# Designing a minibinder against a leucine-rich repeat protein from Planctomycetaceae

Target (two copies): MNSLQPFIMLCLLFSASMGCKQQSGNSAEAESIAKIISLGGSVEHEGKDPLRPVVRIYLHRTSVSDPDLAVIRNFPRIQNLFLGHTKISDAGLTHLEQATTLITLSLNGTAITDQGLIHLSGLKLLKTLNVQETQVTQDGIAALRSSLKDTVIAR

Starting binder: GREEAIRLVEELVSLIKSAIKNGSGYDEIEDAFAEIILDPSNSEKVRRLMRKYYLRFFLIKMRGENIKEKLKELLKDLQKEAKKVL

Backbone model:
């Protein structure tokens, strides 16, 4: 945590000095890391270097909610997102539509359905998707496969 | 503390051994990883190690090929590396 605190504080000060419309990727990512941690989650930076982008986010078994997932848009290099056994539903998946760098997504034990899978159709780099213990059916998976032909999907 | 981390890792090891035998219990393994990874009282070395092995475990489960053999390899590697950080 100490390696992240100075970075977060610096990014917040920079963001405030530039006004509310300033879109620094480092500033938004730092604020979003703090949000992930406040939810009881954990992040991992590329190469274990806190100055490099976050590539993995662990939120499984936390109280993360659908609105909380809006922070994912601020992680432009995210590769792995673990949301298993959370309260995430179809509405939360709308926040993942632009996370096109995702390689691994875990949604097992969540409240998603076939309708939510529509929001994942643009994730063309997705290699693995876990939807076990959800209301997702084989029909929903078949529909998703028209967009994500090479994704390994566990139901 | 350190004793709690040791106990949790030993519990995780026991769950993985059981899953190798029974071909089931993967949710319990996921829970055990989460308990270690998400607890800020555990050292960053321990949590980083558990994140590495959780990703490996997840990928083994998702691929579905030679699960028992791959979990045995994972367990051997995990126990070896955990000795270094615990």
């Amino acid at each position: 945590m100490n390696s992240l605190q100075p970075f977060i504080m610096l990014c917040l000060l920079f963001s405030a000095s530039m006004g509310c419309k300033q879109q620094s990727g480092n500033s938004a990512e730092a604020e979003s890391i703090a949000k992930i941690i406040s939810l009881g989650g954990s992040v991992e930076h590329e190469g274990k270097d806190p100055l490099r982008p976050v590539v993995r986010i662990y939120l499984h078994r936390t109280s993360v909610s659908d609105p909380d997932l809006a922070v994912i848009r601020n992680f432009p290099r995210i590769q792995n997102l673990f949301l298993g056994h959370t309260k995430i539903s179809d509405a939360g998946l709308t926040h993942l539509e632009q996370a096109t760098t995702l390689i691994t997504l875990s949604l097992n034990g969540t409240a998603i359905t076939d309708q939510g899978l529509i929001h994942l159709s643009g994730l063309k780099l997705l290699k693995t998707l876990n939807v076990q213990e959800t209301q997702v059916t084989q029909d929903g998976i078949a529909a998703l496969r028209s967009s994500l032909k090479d994704t390994v999907i566990a139901r | 503390g350190r004793e709690e981390a040791i106990r949790l890792v030993e519990e995780l090891v026991s769950l993985i051994k059981s899953a190798i035998k029974n071909g089931s219990g993967y949710d319990e393994i996921e829970d055990a990883f989460a308990e270690i990874i998400l607890d800020p009282s555990n050292s960053e070395k321990v949590r980083r190690l558990m994140r590495k092995y959780y990703l490996r475990f997840f990928l083994i489960k998702m691929r579905g090929e030679n699960i028992k053999e791959k979990l045995k390899e994972l367990l051997k590697d995990l126990q070896k590396e955990a000795k270094k950080v615990l």

All structures and binding effects described here are computed predictions, not measurements.

## Arg48 to Lys, Leu55 to Phe

Changing binder Arg48 to Lys and Leu55 to Phe scores below the starting design. Arg48 lies against the like-charged target Lys48, while Leu55 only grazes target Arg56, Asn80 and Phe82. The variant cannot be placed reliably, so contacts do not explain the loss.

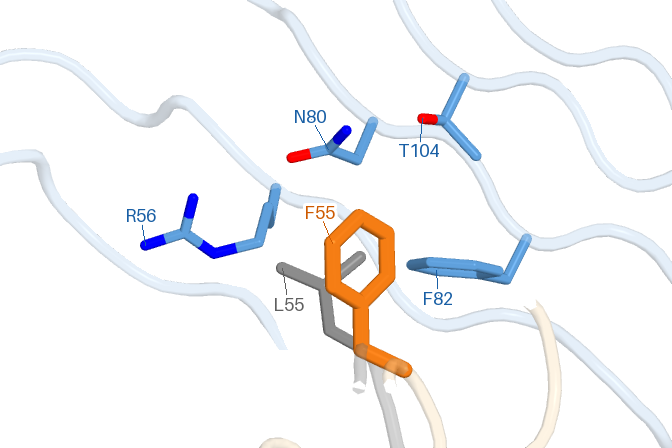
Leu55 to Phe (old side chain gray, new orange) beside target Arg56, Asn80, Phe82 and Thr104 (blue). These views use one predicted model apiece and draw its polar contacts as dashes; the text follows the consensus of the predictions, so the two can differ.

## Arg48 to Tyr, Lys61 to Arg

Binder Arg48 to Tyr with Lys61 to Arg scores level with the starting design. The tyrosine rests against target Glu44 and Lys48, and the new arginine keeps the hydrogen bond to target Gln132. Removing the like-charge pairing brings no net gain here.

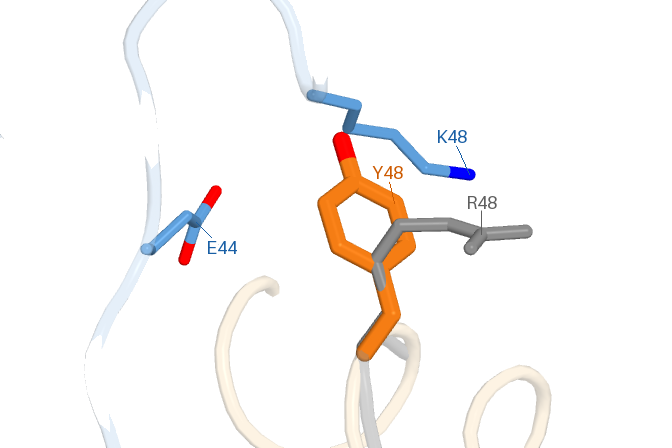
Arg48 to Tyr beside target Glu44 and Lys48.

## Ala34 to Ile, Leu38 to Asn

Ala34 to Ile and Leu38 to Asn, in the binder's second helix, are together computed to be favorable and become the current lead. Isoleucine offers target His60 more nonpolar surface than alanine. Asn38 trades leucine's contacts with target Gly41 and Tyr58 for a hydrogen bond to the His60 backbone. Binder Glu30 also switches its hydrogen bond from target Asn108 to His60. Either change could be responsible.

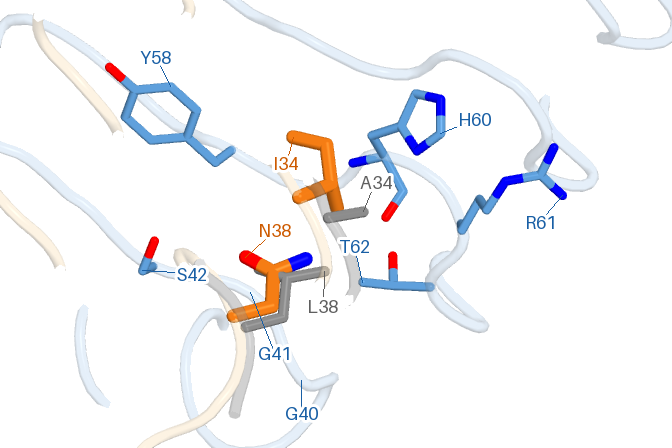
Leu38 to Asn and Ala34 to Ile near target Gly41, Tyr58 and His60.

## Asn38 to Arg, Tyr54 to Phe

With binder Asn38 to Arg and Tyr54 to Phe, the design scores far below the current lead. Arginine is much longer than the asparagine that bonds to the target backbone, and phenylalanine removes the hydroxyl from a ring touching target Tyr58 and Phe82. No dependable binding arrangement emerges to show which matters.

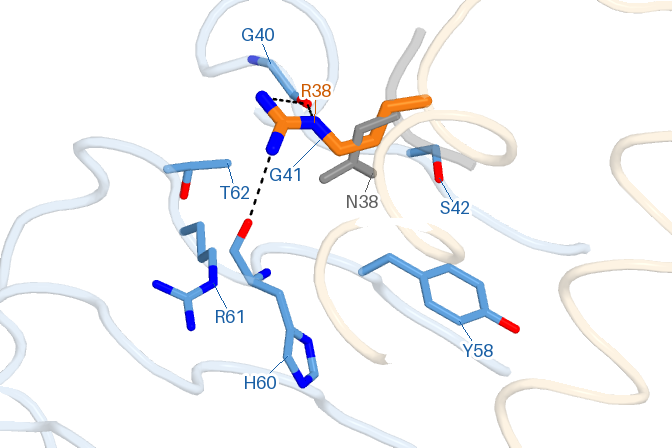
Asn38 to Arg near target Gly41, Ser42 and His60.

## Asp31 to Glu, Ile37 to Val, Phe58 to Met

Binder Asp31 to Glu, Ile37 to Val and Phe58 to Met are jointly computed to be strongly unfavorable. In the current lead, Asp31 forms a salt bridge with target Arg61, Ile37 touches target Tyr58, and Phe58 covers target Phe82, Thr104, Ser106 and Asn130. The variant's placement is uncertain, leaving the cause open.

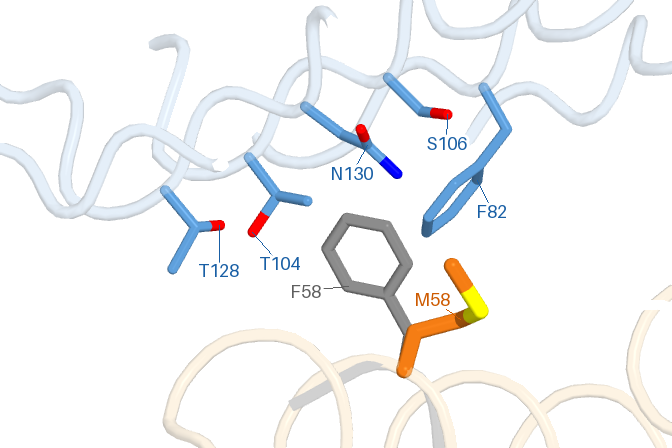
Phe58 to Met, laid onto the earlier design's pose, near target Phe82, Thr104, Ser106 and Asn130.

## Arg51 to Met

Arg51 to Met, in the binder's third helix, scores far above the current lead and replaces it. Both side chains lie against target Glu44 and Tyr58. The new contacts appear elsewhere: binder Asn38 meets target Gly40 and hydrogen-bonds to the Ser42 backbone, while binder Ile37 gains a backbone hydrogen bond to Ser42. In this setting, methionine may let the second helix settle more closely.

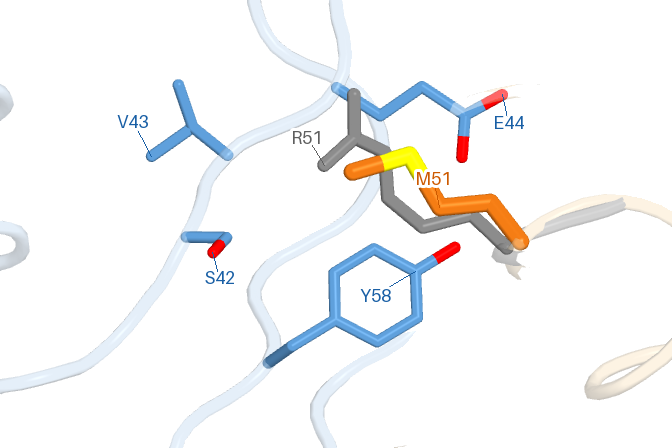
Arg51 to Met beside target Ser42, Glu44 and Tyr58.

## Asp31 to Ser, Leu59 to Asp

Binder Asp31 to Ser plus Leu59 to Asp scores far below the current lead, with no trustworthy pose. Serine cannot form aspartate's salt bridge to target Arg61, whereas Leu59 only brushes target Thr128. The lost charge pair is a plausible but unproven cause.

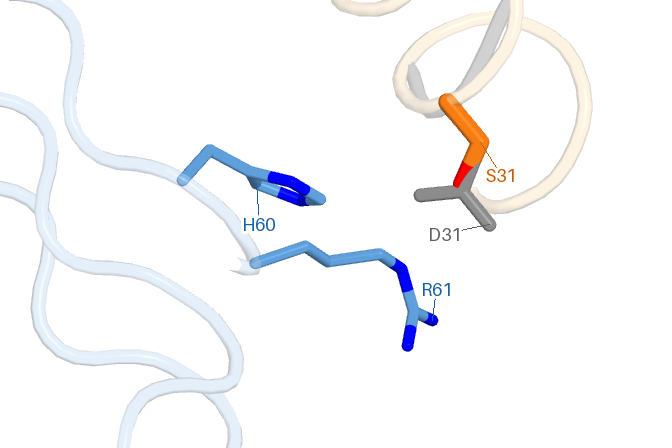
Asp31 to Ser, laid onto the earlier design's pose, near target His60 and Arg61.

## Asp31 to Glu, Lys61 to Asp

Changing binder Asp31 to Glu and Lys61 to Asp is computed to be highly unfavorable. The binder sits differently, with Glu31 leaving target Arg61 to touch Tyr58, His60 and Phe82 and hydrogen-bond to His60. Binder position 61 stays marginal, near target Gln132. Keeping a negative charge at 31 does not guarantee the salt bridge.

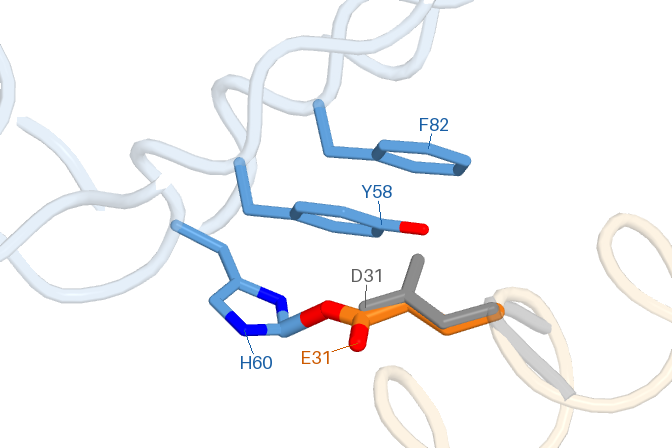
Asp31 to Glu, with the old binder laid onto the new pose, near target Tyr58, His60 and Phe82.

## Ile37 to Met, Leu59 to Ala

Binder Ile37 to Met with Leu59 to Ala scores well below the current lead. Flexible methionine may fit target Tyr58 less well than branched isoleucine, and alanine shortens a side chain that hardly reaches the target. Without a reliable model of the complex, this remains conjecture.

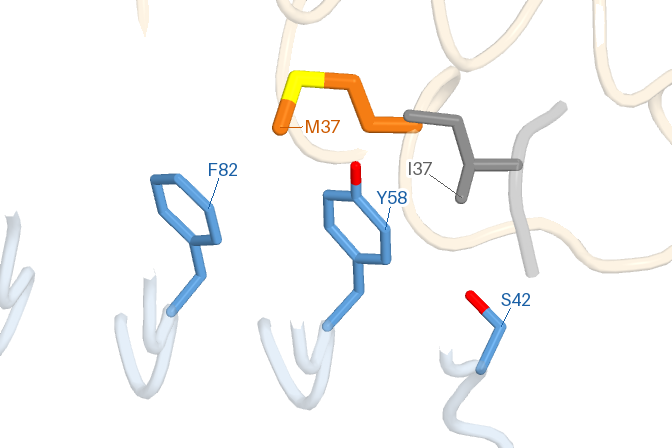
Ile37 to Met near target Ser42, Tyr58 and Phe82.

## Met50 to Ala, Tyr54 to Phe, Leu59 to Asp

Together, binder Met50 to Ala, Tyr54 to Phe and Leu59 to Asp score above the current lead and are carried forward. Phe54 keeps the aromatic contacts with target Tyr58 and Phe82, while neither Ala50 nor Asp59 steadily touches the target. Binder Leu55 now rests on target Arg56 and Phe82, suggesting a snugger third helix.

No single change earns the credit. However, Phe54 and Asp59 are tolerated here, shifting suspicion for their earlier losses toward Asn38 to Arg and Asp31 to Ser.

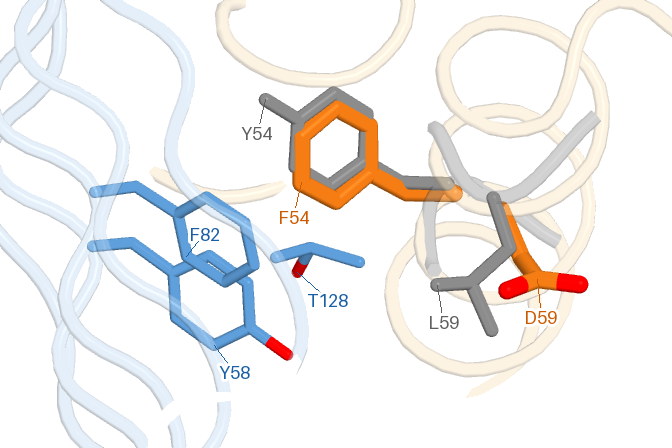
Tyr54 to Phe and Leu59 to Asp with target Tyr58, Phe82 and Thr128.

## Ile34 to Val, Asn38 to Arg

Binder Ile34 to Val and Asn38 to Arg prove strongly unfavorable in the computation. Valine still touches target His60. Arginine bonds to the backbone of target Gly40 and His60, replacing asparagine's hydrogen bonds to Ser42. Binder Ile37 and Arg47 also lose their bonds to Ser42, so the longer side chain may disrupt that network.

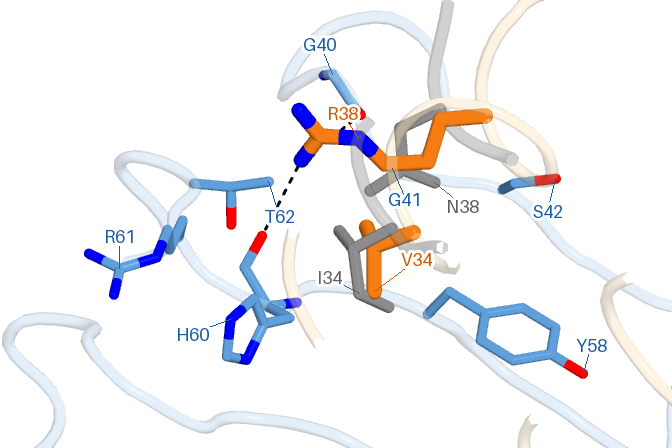
Asn38 to Arg and Ile34 to Val near target Gly40, Ser42 and His60.

## Ile34 to Val, Phe54 to Arg

Pairing binder Ile34 to Val with Phe54 to Arg scores far below the current lead. A charged, flexible chain may be a poor substitute for the ring against target Tyr58 and Phe82. The variant's position is unresolved, though, and the smaller residue facing target His60 could contribute.

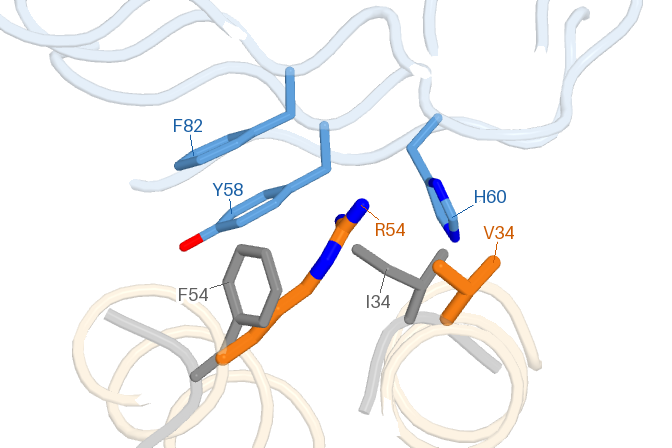
Phe54 to Arg and Ile34 to Val with target Tyr58, His60 and Phe82.

## Ile34 to Val, Asn38 to His, Arg48 to Pro

A design with binder Ile34 to Val, Asn38 to His and Arg48 to Pro also scores far lower. Val34 still meets target His60. His38 bonds to target Ser42 and the His60 backbone, but lacks asparagine's bond to the Ser42 backbone. Pro48 loses arginine's hydrogen bond to the target Lys48 backbone and may distort its helix. These effects cannot be separated.

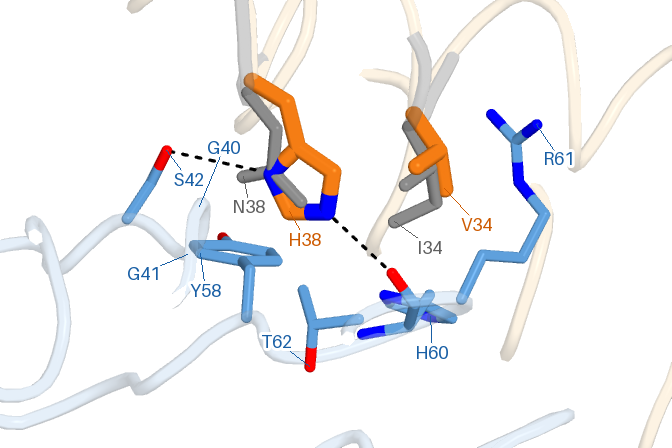
Asn38 to His and Ile34 to Val near target Ser42, Tyr58 and His60.

## Ile37 to Val, Phe58 to Tyr

Binder Ile37 to Val with Phe58 to Tyr is computed to be about neutral, and the current lead stands. Valine preserves isoleucine's contacts with target Ser42 and Tyr58. The binder's new tyrosine stays against target Phe82 and Thr104 and adds hydrogen bonds to Ser106 and Asn130, without an overall gain.

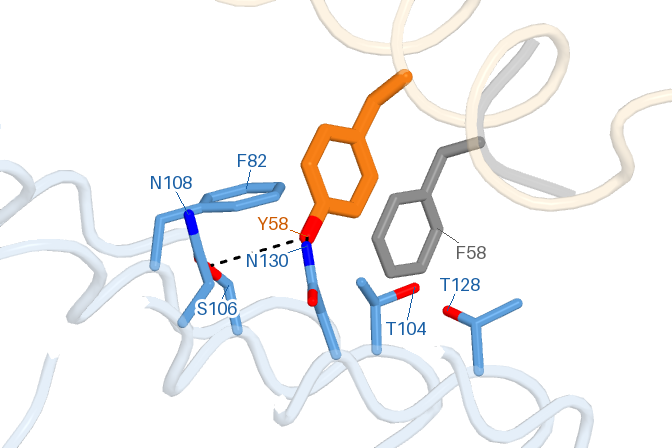
Phe58 to Tyr near target Phe82, Thr104, Ser106 and Asn130.

## Met51 to Arg, Phe58 to Tyr

Binder Met51 to Arg and Phe58 to Tyr together score above the current lead and take its place. Arg51 keeps the contacts with target Glu44 and Tyr58 and adds a salt bridge to Glu44. Binder Tyr58 touches target Phe82 and Thr104, this time without hydrogen bonds, and binder Ile37 and Arg47 lose their bonds to target Ser42.

The salt bridge, absent just before methionine was introduced, may explain the gain, although neither change is isolated. The better residue at 51 seems to depend on its surroundings.

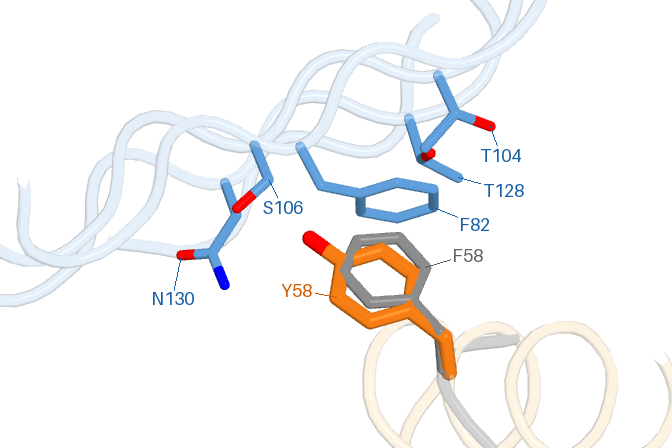
Phe58 to Tyr beside target Phe82, Thr104 and Ser106.

## Asp31 to Pro

On its own, binder Asp31 to Pro is computed to be very unfavorable. Proline still touches target Arg61 but loses both the salt bridge and the hydrogen bond to target His60. Those losses, perhaps with a bent helix, probably outweigh a new contact between binder Phe54 and His60.

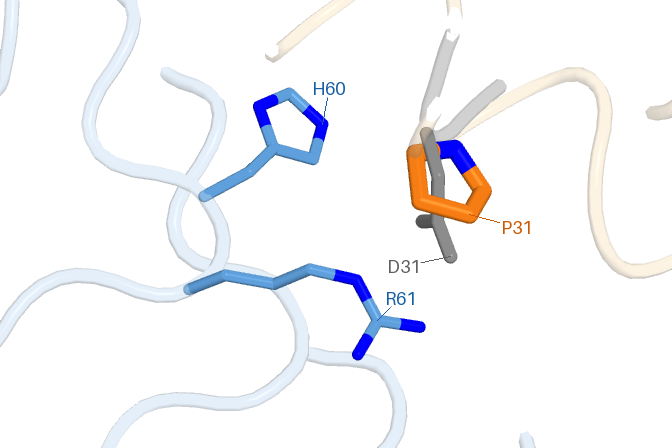
Asp31 to Pro beside target His60 and Arg61.

## Ile34 to Ala, Asn38 to Leu

Returning binder Ile34 to Ala and Asn38 to Leu scores far below the current lead. Alanine still touches target His60. Leucine contacts target Gly41, Tyr58 and His60, but its side chain cannot hydrogen-bond to Ser42. Binder Glu30 and Asp31 also lose packing against target His60 and Arg61, respectively, suggesting that the Ile34 and Asn38 pair helps seat the helix.

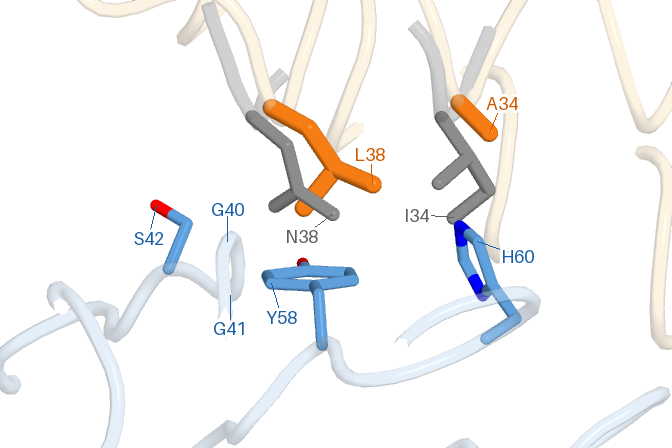
Asn38 to Leu and Ile34 to Ala near target Gly41, Ser42, Tyr58 and His60.

## What the predictions favor

The best design carries Ala34 to Ile, Leu38 to Asn, Met50 to Ala, Tyr54 to Phe, Phe58 to Tyr and Leu59 to Asp, with Arg51 restored. It scores far above the start, and its interface is predicted with confidence.

Final binder: GREEAIRLVEELVSLIKSAIKNGSGYDEIEDAFIEIINDPSNSEKVRRLARKYFLRFYDIKMRGENIKEKLKELLKDLQKEAKKVL

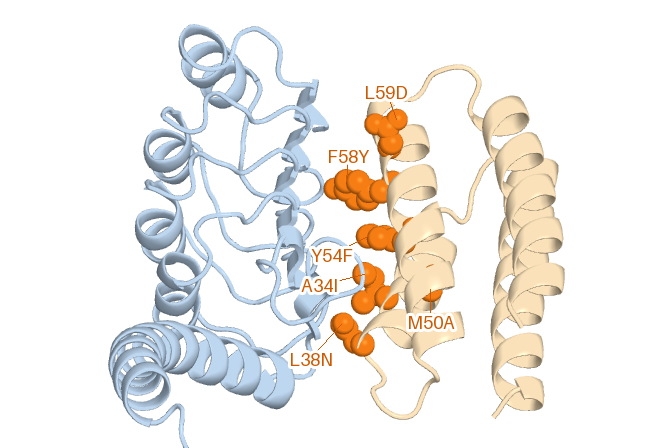
The final complex, with the target pale blue, the binder pale orange and side chains that differ from the start as orange spheres.

On the binder's second helix, the predictions favor Asp31 for target Arg61 and His60, Ile34 against His60, and a compact polar Asn38 for Ser42. A branched side chain at binder position 37 suits target Tyr58.

On the third helix, they favor aromatic rings at 54, against target Tyr58 and Phe82, and at 58, against Phe82 and Thr104. Position 51 takes a long side chain beside target Glu44, with Arg or Met preferred according to context. Binder Leu55 and Met62 add packing, though Met62 is never varied.

The changes to avoid are replacing binder Asp31, shrinking Ile34, putting Arg, His or Leu at 38, removing either aromatic ring, and introducing helical prolines. Apart from Asp31 to Pro, these cautions rest on combined changes and are correspondingly less certain.